The target was a bacterial antitoxin.

Target sequence: MSTMVTVHFPKTVYQRLQQQAKVLKKPVDDIVVQTVQRGLPLWLDIIPPDFERDLAQLDKLSAAQLRKIAGHKLAGIKQRKLDELLQKNSDGTLTSKEAVRLDAIHLEANLLMLKKAKALALLKDKGHKPPPSKRRG

Starting minibinder sequence: SLSPEAVERLIRFGRIVIEIARRARDSKDPELREELRQLAEQFREFARLSDSEEVRELLRELDRIMRELEQ

The two are predicted to dock like this:
Amino acid sequence: MSTMVTVHFPKTVYQRLQQQAKVLKKPVDDIVVQTVQRGLPLWLDIIPPDFERDLAQLDKLSAAQLRKIAGHKLAGIKQRKLDELLQKNSDGTLTSKEAVRLDAIHLEANLLMLKKAKALALLKDKGHKPPPSKRRG
Amino acid sequence: SLSPEAVERLIRFGRIVIEIARRARDSKDPELREELRQLAEQFREFARLSDSEEVRELLRELDRIMRELEQ
Repeated sequence: MSTMVTVHFPKTVYQRLQQQAKVLKKPVDDIVVQTVQRGLPLWLDIIPPDFERDLAQLDKLSAAQLRKIAGHKLAGIKQRKLDELLQKNSDGTLTSKEAVRLDAIHLEANLLMLKKAKALALLKDKGHKPPPSKRRG
Repeated sequence: SLSPEAVERLIRFGRIVIEIARRARDSKDPELREELRQLAEQFREFARLSDSEEVRELLRELDRIMRELEQ
């Protein structure tokens, strides 16, 4: 079953899709579908089977441990690598190894977002506001 | 369309987001609300790729909770 939708692309994005269509000798509609399919969340297929269990363990953590999790951010190096790989994906120069790496970083970012949100919710349940940092070191 | 394994994982993702959102219902923490908004938007994006009735039901429940959070 197929579904029809209307989408609007930035001009530069559409021009790149047209260029790829010319190179591959395919209708631009096929390139759009192929590109979306490649960008769909393969990370859903590689989510560790025990991730729900890992999230459930947050219920057992102390407020100090939960604050540490709520303060986590994707490492700056990984954020820059993600941006680089997304640019390569847009440029059509992404290698297969780089595609695997891109998927892995996306997975890490999404799992971090889930853990952070749960930690913040559990801190609220414990009646804690995130205090100023207590770490002295 | 999504593989059966991807649909199963999407359902699990949606249930987790809903659980967190229910716990956060009375929270005024803007960081928590923003994280939940982003997670809900991500679930919504993936839900468009699935014909599963269970995914649609989860989306309806999540949207209900998110509207309550924005009061």

All structures and binding effects were computed, not measured.

## Design 1

Binder arginine 12 was mutated to tyrosine and phenylalanine 46 to leucine. Neither had assignable contacts, since the starting binder could not be placed reliably on the target. The prediction suggested that the pair left affinity lower. The variant's placement was also uncertain, so contacts offered no explanation.

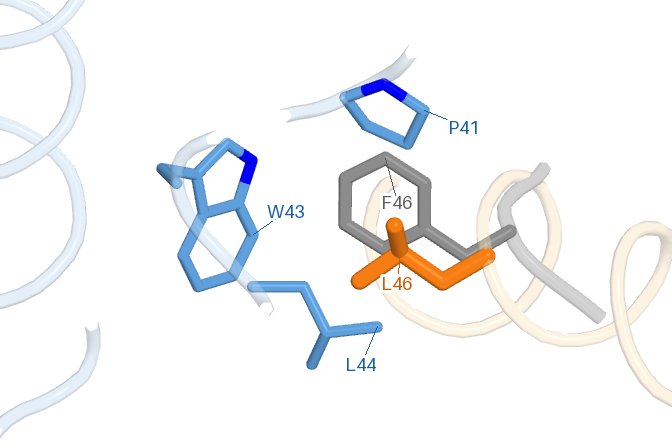
Phenylalanine 46 to leucine near target Pro41, Trp43 and Leu44, with the old side chain gray, the new one orange and target residues blue. The close-ups each come from a single predicted structure, whose polar contacts are dashed; the description keeps to bonds found in a majority of the models.

## Design 2

The starting binder, still without defined contacts, received alanine 6 to tyrosine and glutamate 35 to leucine. The predicted effect on binding was strongly positive, and this became the running best. Leu35 lay against target Met113, Lys116 and Ala117, while Tyr6 grazed target Pro41 and Trp43. Leucine probably suited that largely nonpolar surface better than a charged carboxylate, though neither mutation was tested alone.

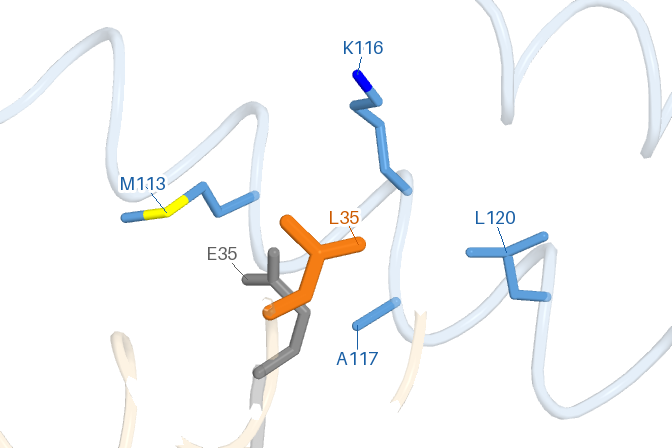
Glutamate 35 to leucine beside target Met113, Lys116, Ala117 and Leu120.

## Design 3

Tyrosine 6, which grazed target Pro41 and Trp43, was returned to alanine, and leucine 39, against target Met113 and Leu114, became phenylalanine. According to the prediction, the variant bound far worse than the running best. Phe39 kept both neighbors, but Ala6 made no lasting contact, and binder Gln38 lost target Met113. Removing the tyrosine ring was a plausible cause.

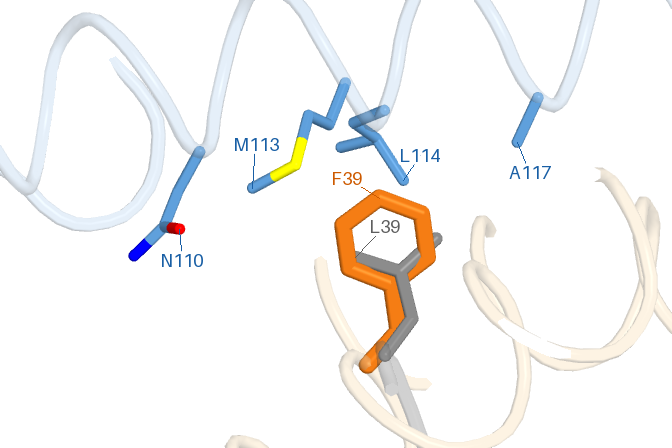
Leucine 39 to phenylalanine beside target Asn110, Met113, Leu114 and Ala117.

## Design 4

The mutations were aspartate 26 to lysine, leucine 35 to isoleucine and glutamine 38 to histidine. On the target, the aspartate had brushed Lys124, the leucine had covered Met113, Lys116 and Ala117, and the glutamine had met Met113. Together they were predicted to reduce affinity. His38 kept Met113 and Lys26 skimmed target His128, but Ile35 no longer reached Ala117. Isoleucine's branch near the backbone may have fitted this patch less well.

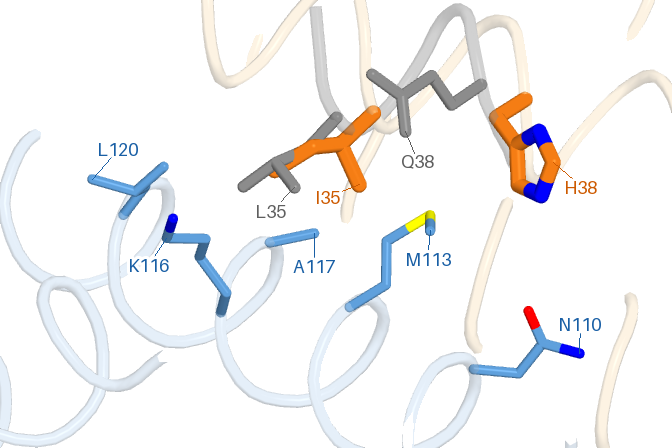
Leucine 35 to isoleucine and glutamine 38 to histidine near target Met113, Lys116 and Ala117.

## Design 5

Arginine 9, in slight contact with target Leu44 and Asp45, became glutamine, and leucine 39, against target Met113 and Leu114, became phenylalanine. The pair appeared to leave predicted affinity higher and was carried forward. Gln9 settled against Leu44, Phe39 added target Ala117, and binder Arg12 gained hydrogen bonds to the target backbone at Ile47 and Pro48. The shorter, neutral glutamine may have let the first helix sit more snugly. Phe39 was evidently tolerable, which pointed further to Ala6 in design 3.

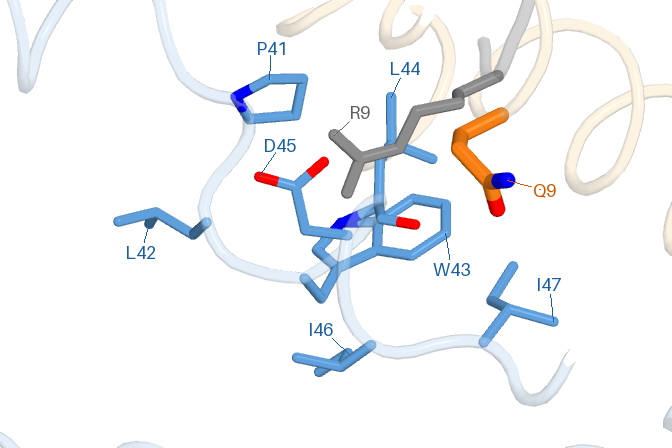
Arginine 9 to glutamine beside the target loop from Pro41 to Ile47.

## Design 6

Arginine 12 became proline, isoleucine 20 valine and phenylalanine 46 leucine. The arginine had bonded to the target's Ile47 and Pro48 backbone and formed a salt bridge with its Glu52. The isoleucine had touched target Ala117 and Lys118, and the phenylalanine target Pro41 and Trp43. The computed effect was strongly negative, with no dependable binding arrangement. Proline was the likeliest cause, since it cannot make arginine's bonds and tends to break helices.

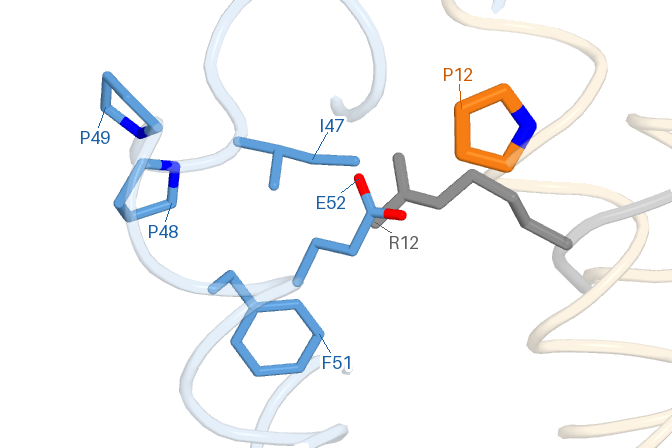
Arginine 12 to proline near target Ile47, Pro48 and Glu52.

## Design 7

The mutations were phenylalanine 13 to tyrosine, aspartate 26 to glycine and phenylalanine 39 to valine. On the target, these residues had respectively touched Trp43 and Leu114, brushed Lys124, and covered Met113, Leu114 and Ala117. The variant was predicted to bind better than the running best and replaced it.

Tyr13 lay against target Leu44, Ile47 and Leu114 and hydrogen-bonded to target Asn110. Val39 kept Met113 and Leu114, while Gly26 made no persistent contact. Binder Leu2 and Tyr6 gained packing with Trp43, and Tyr6 bonded to the Leu44 backbone. The added hydroxyl at position 13 plausibly helped by giving a well-packed ring a polar partner, although its contribution was not isolated.

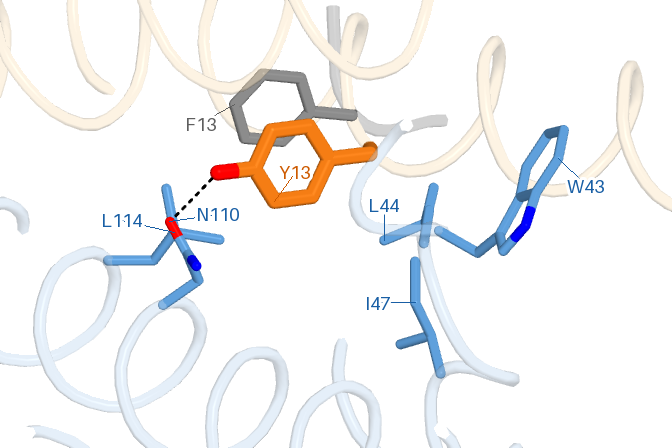
Phenylalanine 13 to tyrosine among target Trp43, Leu44, Ile47, Asn110 and Leu114.

## Design 8

Isoleucine 20, against target Leu114, Ala117 and Lys118, became leucine, as did phenylalanine 46, against target Leu42, Trp43, Leu44 and His106. In the modelled complex this was about affinity-neutral, and it was not kept. Leu20 lost Ala117, and Leu46 met only target Pro41 and Trp43. New contacts from binder Gln9 to target Asp45, Ile46 and Ile47 may have compensated.

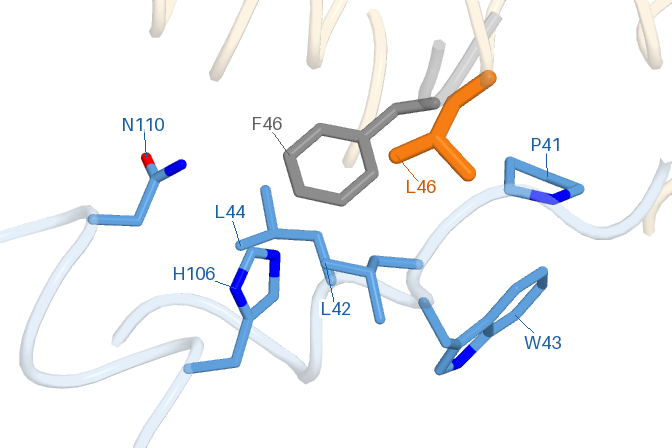
Phenylalanine 46 to leucine near target Pro41, Leu42, Trp43, Leu44 and His106.

## Design 9

Leucine 10, which skimmed target Leu44, became isoleucine. Tyrosine 13, which touched target Leu44, Ile47 and Leu114 and bonded to Asn110, became valine. Predicted affinity came out much lower. Ile10 had no lasting contact, and Val13 reached only target Trp43 and Ile47. Valine was probably too short to span the target's loop and helix, and it lacked a hydroxyl for Asn110.

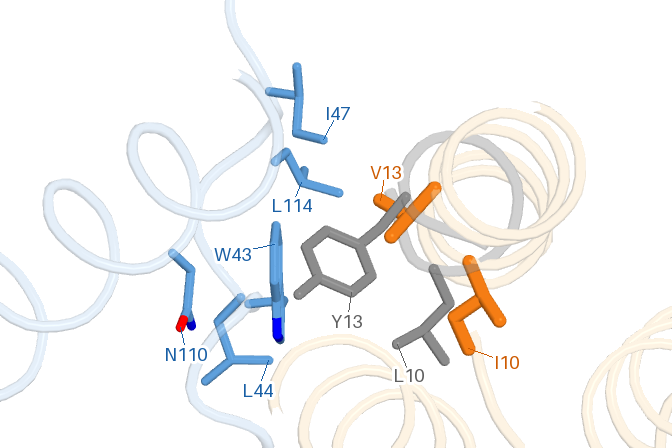
Tyrosine 13 to valine and leucine 10 to isoleucine near target Trp43, Leu44, Ile47 and Asn110.

## Design 10

Glutamine 9 became arginine, phenylalanine 46 leucine and arginine 64 glutamate. The glutamine had touched target Leu44 and bonded to the Ile47 backbone, the phenylalanine had covered target Leu42 to Leu44 and His106, and Arg64 had no regular target partner. The predicted effect was negative. Arg9 only grazed Leu44 and Ile47, Leu46 met only target Pro41, and Glu64 stayed clear. Since design 8 had tolerated Leu46, losing glutamine's fit seemed the likelier cause.

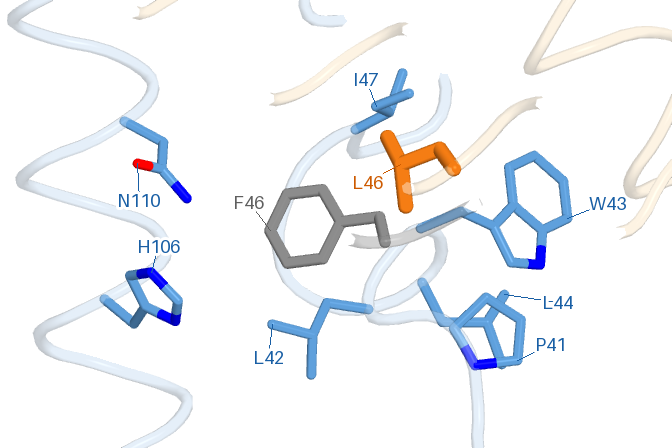
Phenylalanine 46 to leucine near target Pro41, Trp43, Leu44 and His106.

## Design 11

Arginine 23 became tryptophan, and leucine 36, which brushed target Ala117, became tyrosine. The arginine had lain against target Ala121 and Leu122 and paired with Asp125, close to the like-charged Lys118. According to the prediction, the variant bound far worse, and its placement was uncertain. The salt bridge was no longer possible, and either ring may have crowded its surroundings.

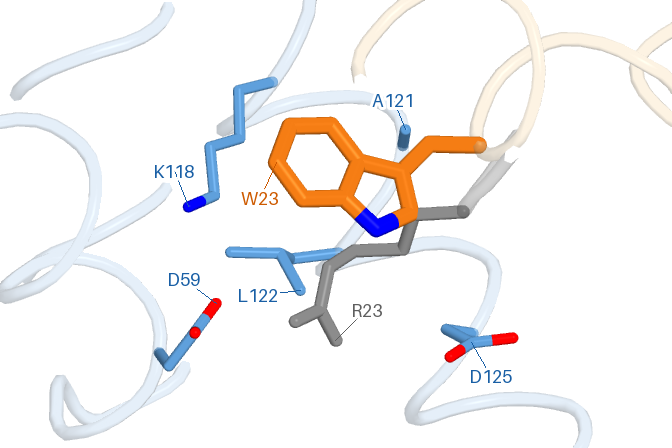
Arginine 23 to tryptophan near target Lys118, Ala121, Leu122 and Asp125.

## Design 12

The mutations were glutamine 9 to isoleucine, aspartate 29 to lysine and leucine 49 to phenylalanine. On the target, Gln9 had engaged Leu44 and the Ile47 backbone, Asp29 had touched Pro130, and Leu49 had skimmed Pro41 and Trp43. The set was computed to reduce affinity sharply, leaving no reliable complex. Isoleucine's side chain cannot hydrogen-bond, which may have mattered, but the causes could not be separated.

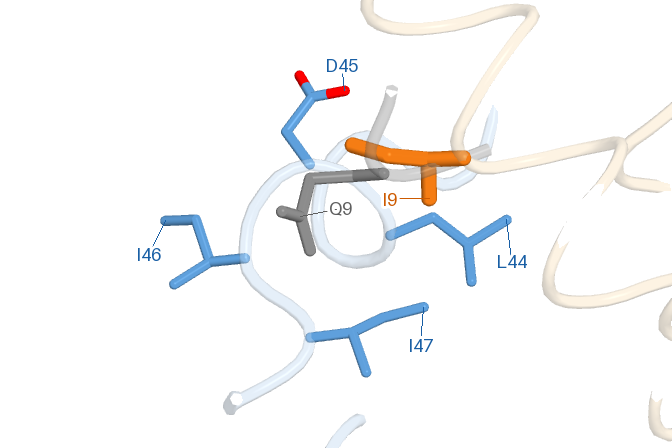
Glutamine 9 to isoleucine beside target Leu44, Asp45, Ile46 and Ile47.

## Design 13

Glutamine 9 became arginine, arginine 23 tyrosine and alanine 24 valine. The first had engaged target Leu44 and Ile47, the second target Ala121, Leu122 and Asp125, and the third had brushed target Ala121 and Lys124. The trio seemed to leave predicted affinity far lower, with no trustworthy placement. Disturbing polar contacts at two distant points on the first helix may have compounded the cost.

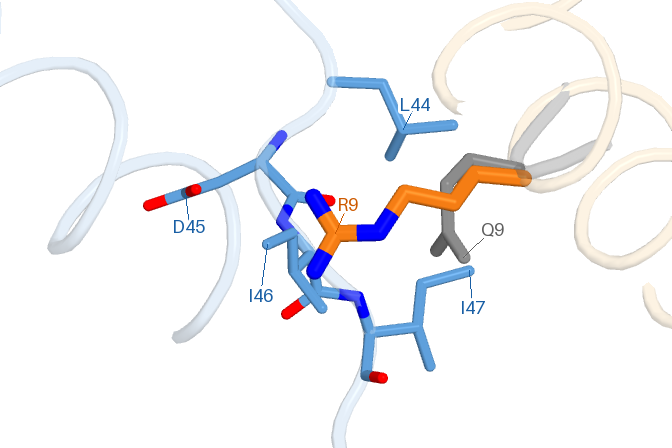
Glutamine 9 to arginine, overlaid on the running best's pose beside target Leu44 to Ile47.

## Design 14

Isoleucine 20, against target Leu114, Ala117 and Lys118, became arginine, and alanine 24, lightly touching target Ala121 and Lys124, became valine. The modelled effect was strongly negative, and contacts could not be assigned. Arginine probably forced a positive charge into a nonpolar patch beside Lys118. Valine, also present in design 13, may have been too bulky.

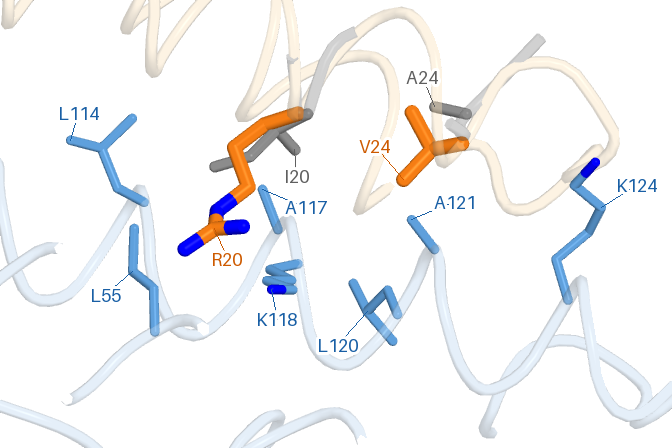
Isoleucine 20 to arginine and alanine 24 to valine, overlaid on the running best's pose near target Leu114, Ala117, Lys118 and Ala121.

## Design 15

Leucine 10 and leucine 49 each became tryptophan. The first had skimmed target Leu44, the second target Pro41 and Trp43. The variant was predicted to bind about as well as the running best and was not kept. Trp10 rested on Trp43 and Leu44, and Trp49 on Pro41 and Trp43, but binder Tyr6 and Gln9 lost their packing with Leu44. The large rings seemed to trade one set of contacts for another.

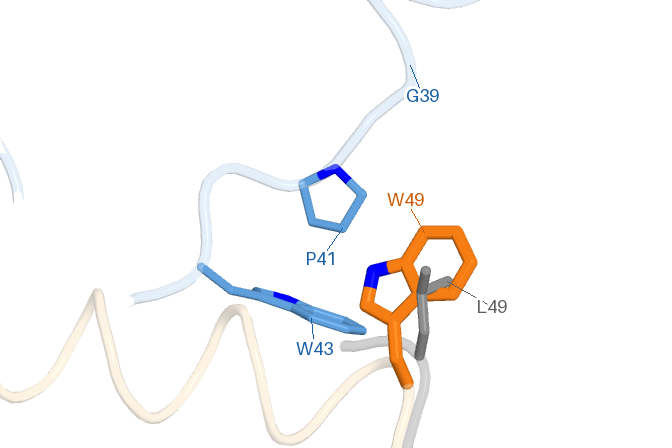
Leucine 49 to tryptophan beside target Gly39, Pro41 and Trp43.

## Design 16

Arginine 12 became glutamate and isoleucine 20 methionine. The arginine had bonded to target Glu52 and the backbone of Ile47 and Pro48, while the isoleucine had covered target Leu114, Ala117 and Lys118. This was predicted to be a strongly affinity-reducing change, and no credible arrangement emerged. Glutamate would probably repel Glu52 and could not donate hydrogen bonds to backbone carbonyls. Methionine's share was unclear.

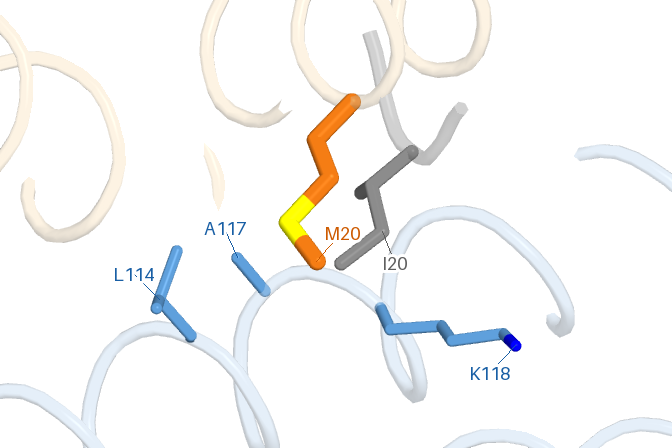
Isoleucine 20 to methionine beside target Leu114, Ala117 and Lys118.

## Design 17

Tyrosine 6 became methionine and glutamine 42 serine. The tyrosine had touched target Trp43 and Leu44 and bonded to the latter's backbone, and the glutamine had touched target Asn110 and bonded to His106. The pair appeared to lower predicted affinity. Met6 shifted to target Pro41 and Asp45, and Ser42 made only a hydrogen bond to Asn110. Methionine's lack of a ring and hydroxyl, and serine's short reach, may both have contributed.

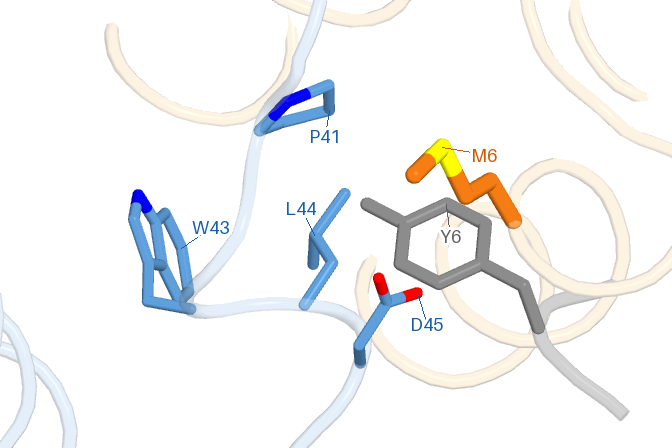
Tyrosine 6 to methionine near target Pro41, Trp43, Leu44 and Asp45.

## Design 18

Arginine 23, which touched target Ala121 and Leu122 and paired with Asp125, became serine. Leucine 49, which skimmed target Pro41 and Trp43, became lysine. The computed effect on binding was negative. Ser23 merely brushed target Ala121 and Lys124, and Lys49 target Gly39. Losing arginine's reach and charge was a likely cause, consistent with designs 11 and 13.

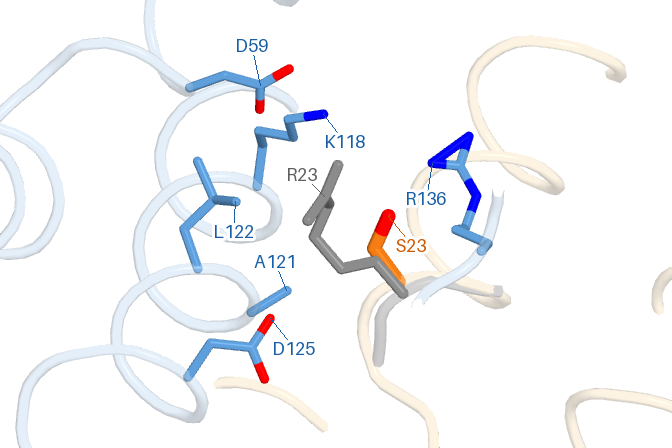
Arginine 23 to serine near target Lys118, Ala121, Leu122 and Asp125.

## The best design

Design 7 was the best overall, with a confidently modelled interface and far stronger predicted binding than the start. It carried Tyr6, Gln9, Tyr13, Gly26, Leu35 and Val39.

Final sequence: SLSPEYVEQLIRYGRIVIEIARRARGSKDPELRELLRQVAEQFREFARLSDSEEVRELLRELDRIMRELEQ

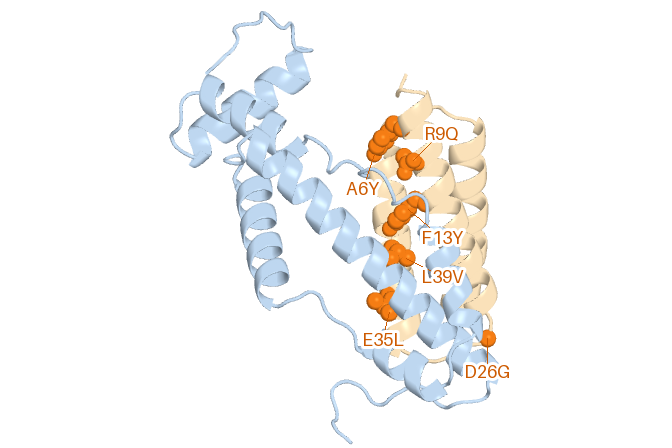
The final complex, with the target pale blue, the binder pale orange and side chains that differ from the start as orange spheres.

## What the target wanted

Along the target's loop from Trp43 to Pro48, the predictions favored side chains that combined packing with hydrogen bonding. These were binder Tyr6 at Leu44, Gln9 at Ile47, Arg12 bridging the loop backbone and Glu52, and Tyr13 spanning the loop and target Asn110 and Leu114.

On the target helix from Met113 to Ala121, they favored nonpolar residues: leucine at binder position 35, isoleucine or leucine at 20, and a hydrophobic residue at 39, where several sizes served. At the flanks, they favored binder Arg23 opposite target Asp125 and Gln42 at target His106.

Extra bulk at binder positions 10 and 49 brought no predicted gain. The predictions disfavored variants with small residues at 6 or 13, arginine or isoleucine at 9, a positive charge at 20, valine at 24, or any tested replacement of Arg12 or Arg23. Because mutations always came in groups, each of these preferences remained an inference.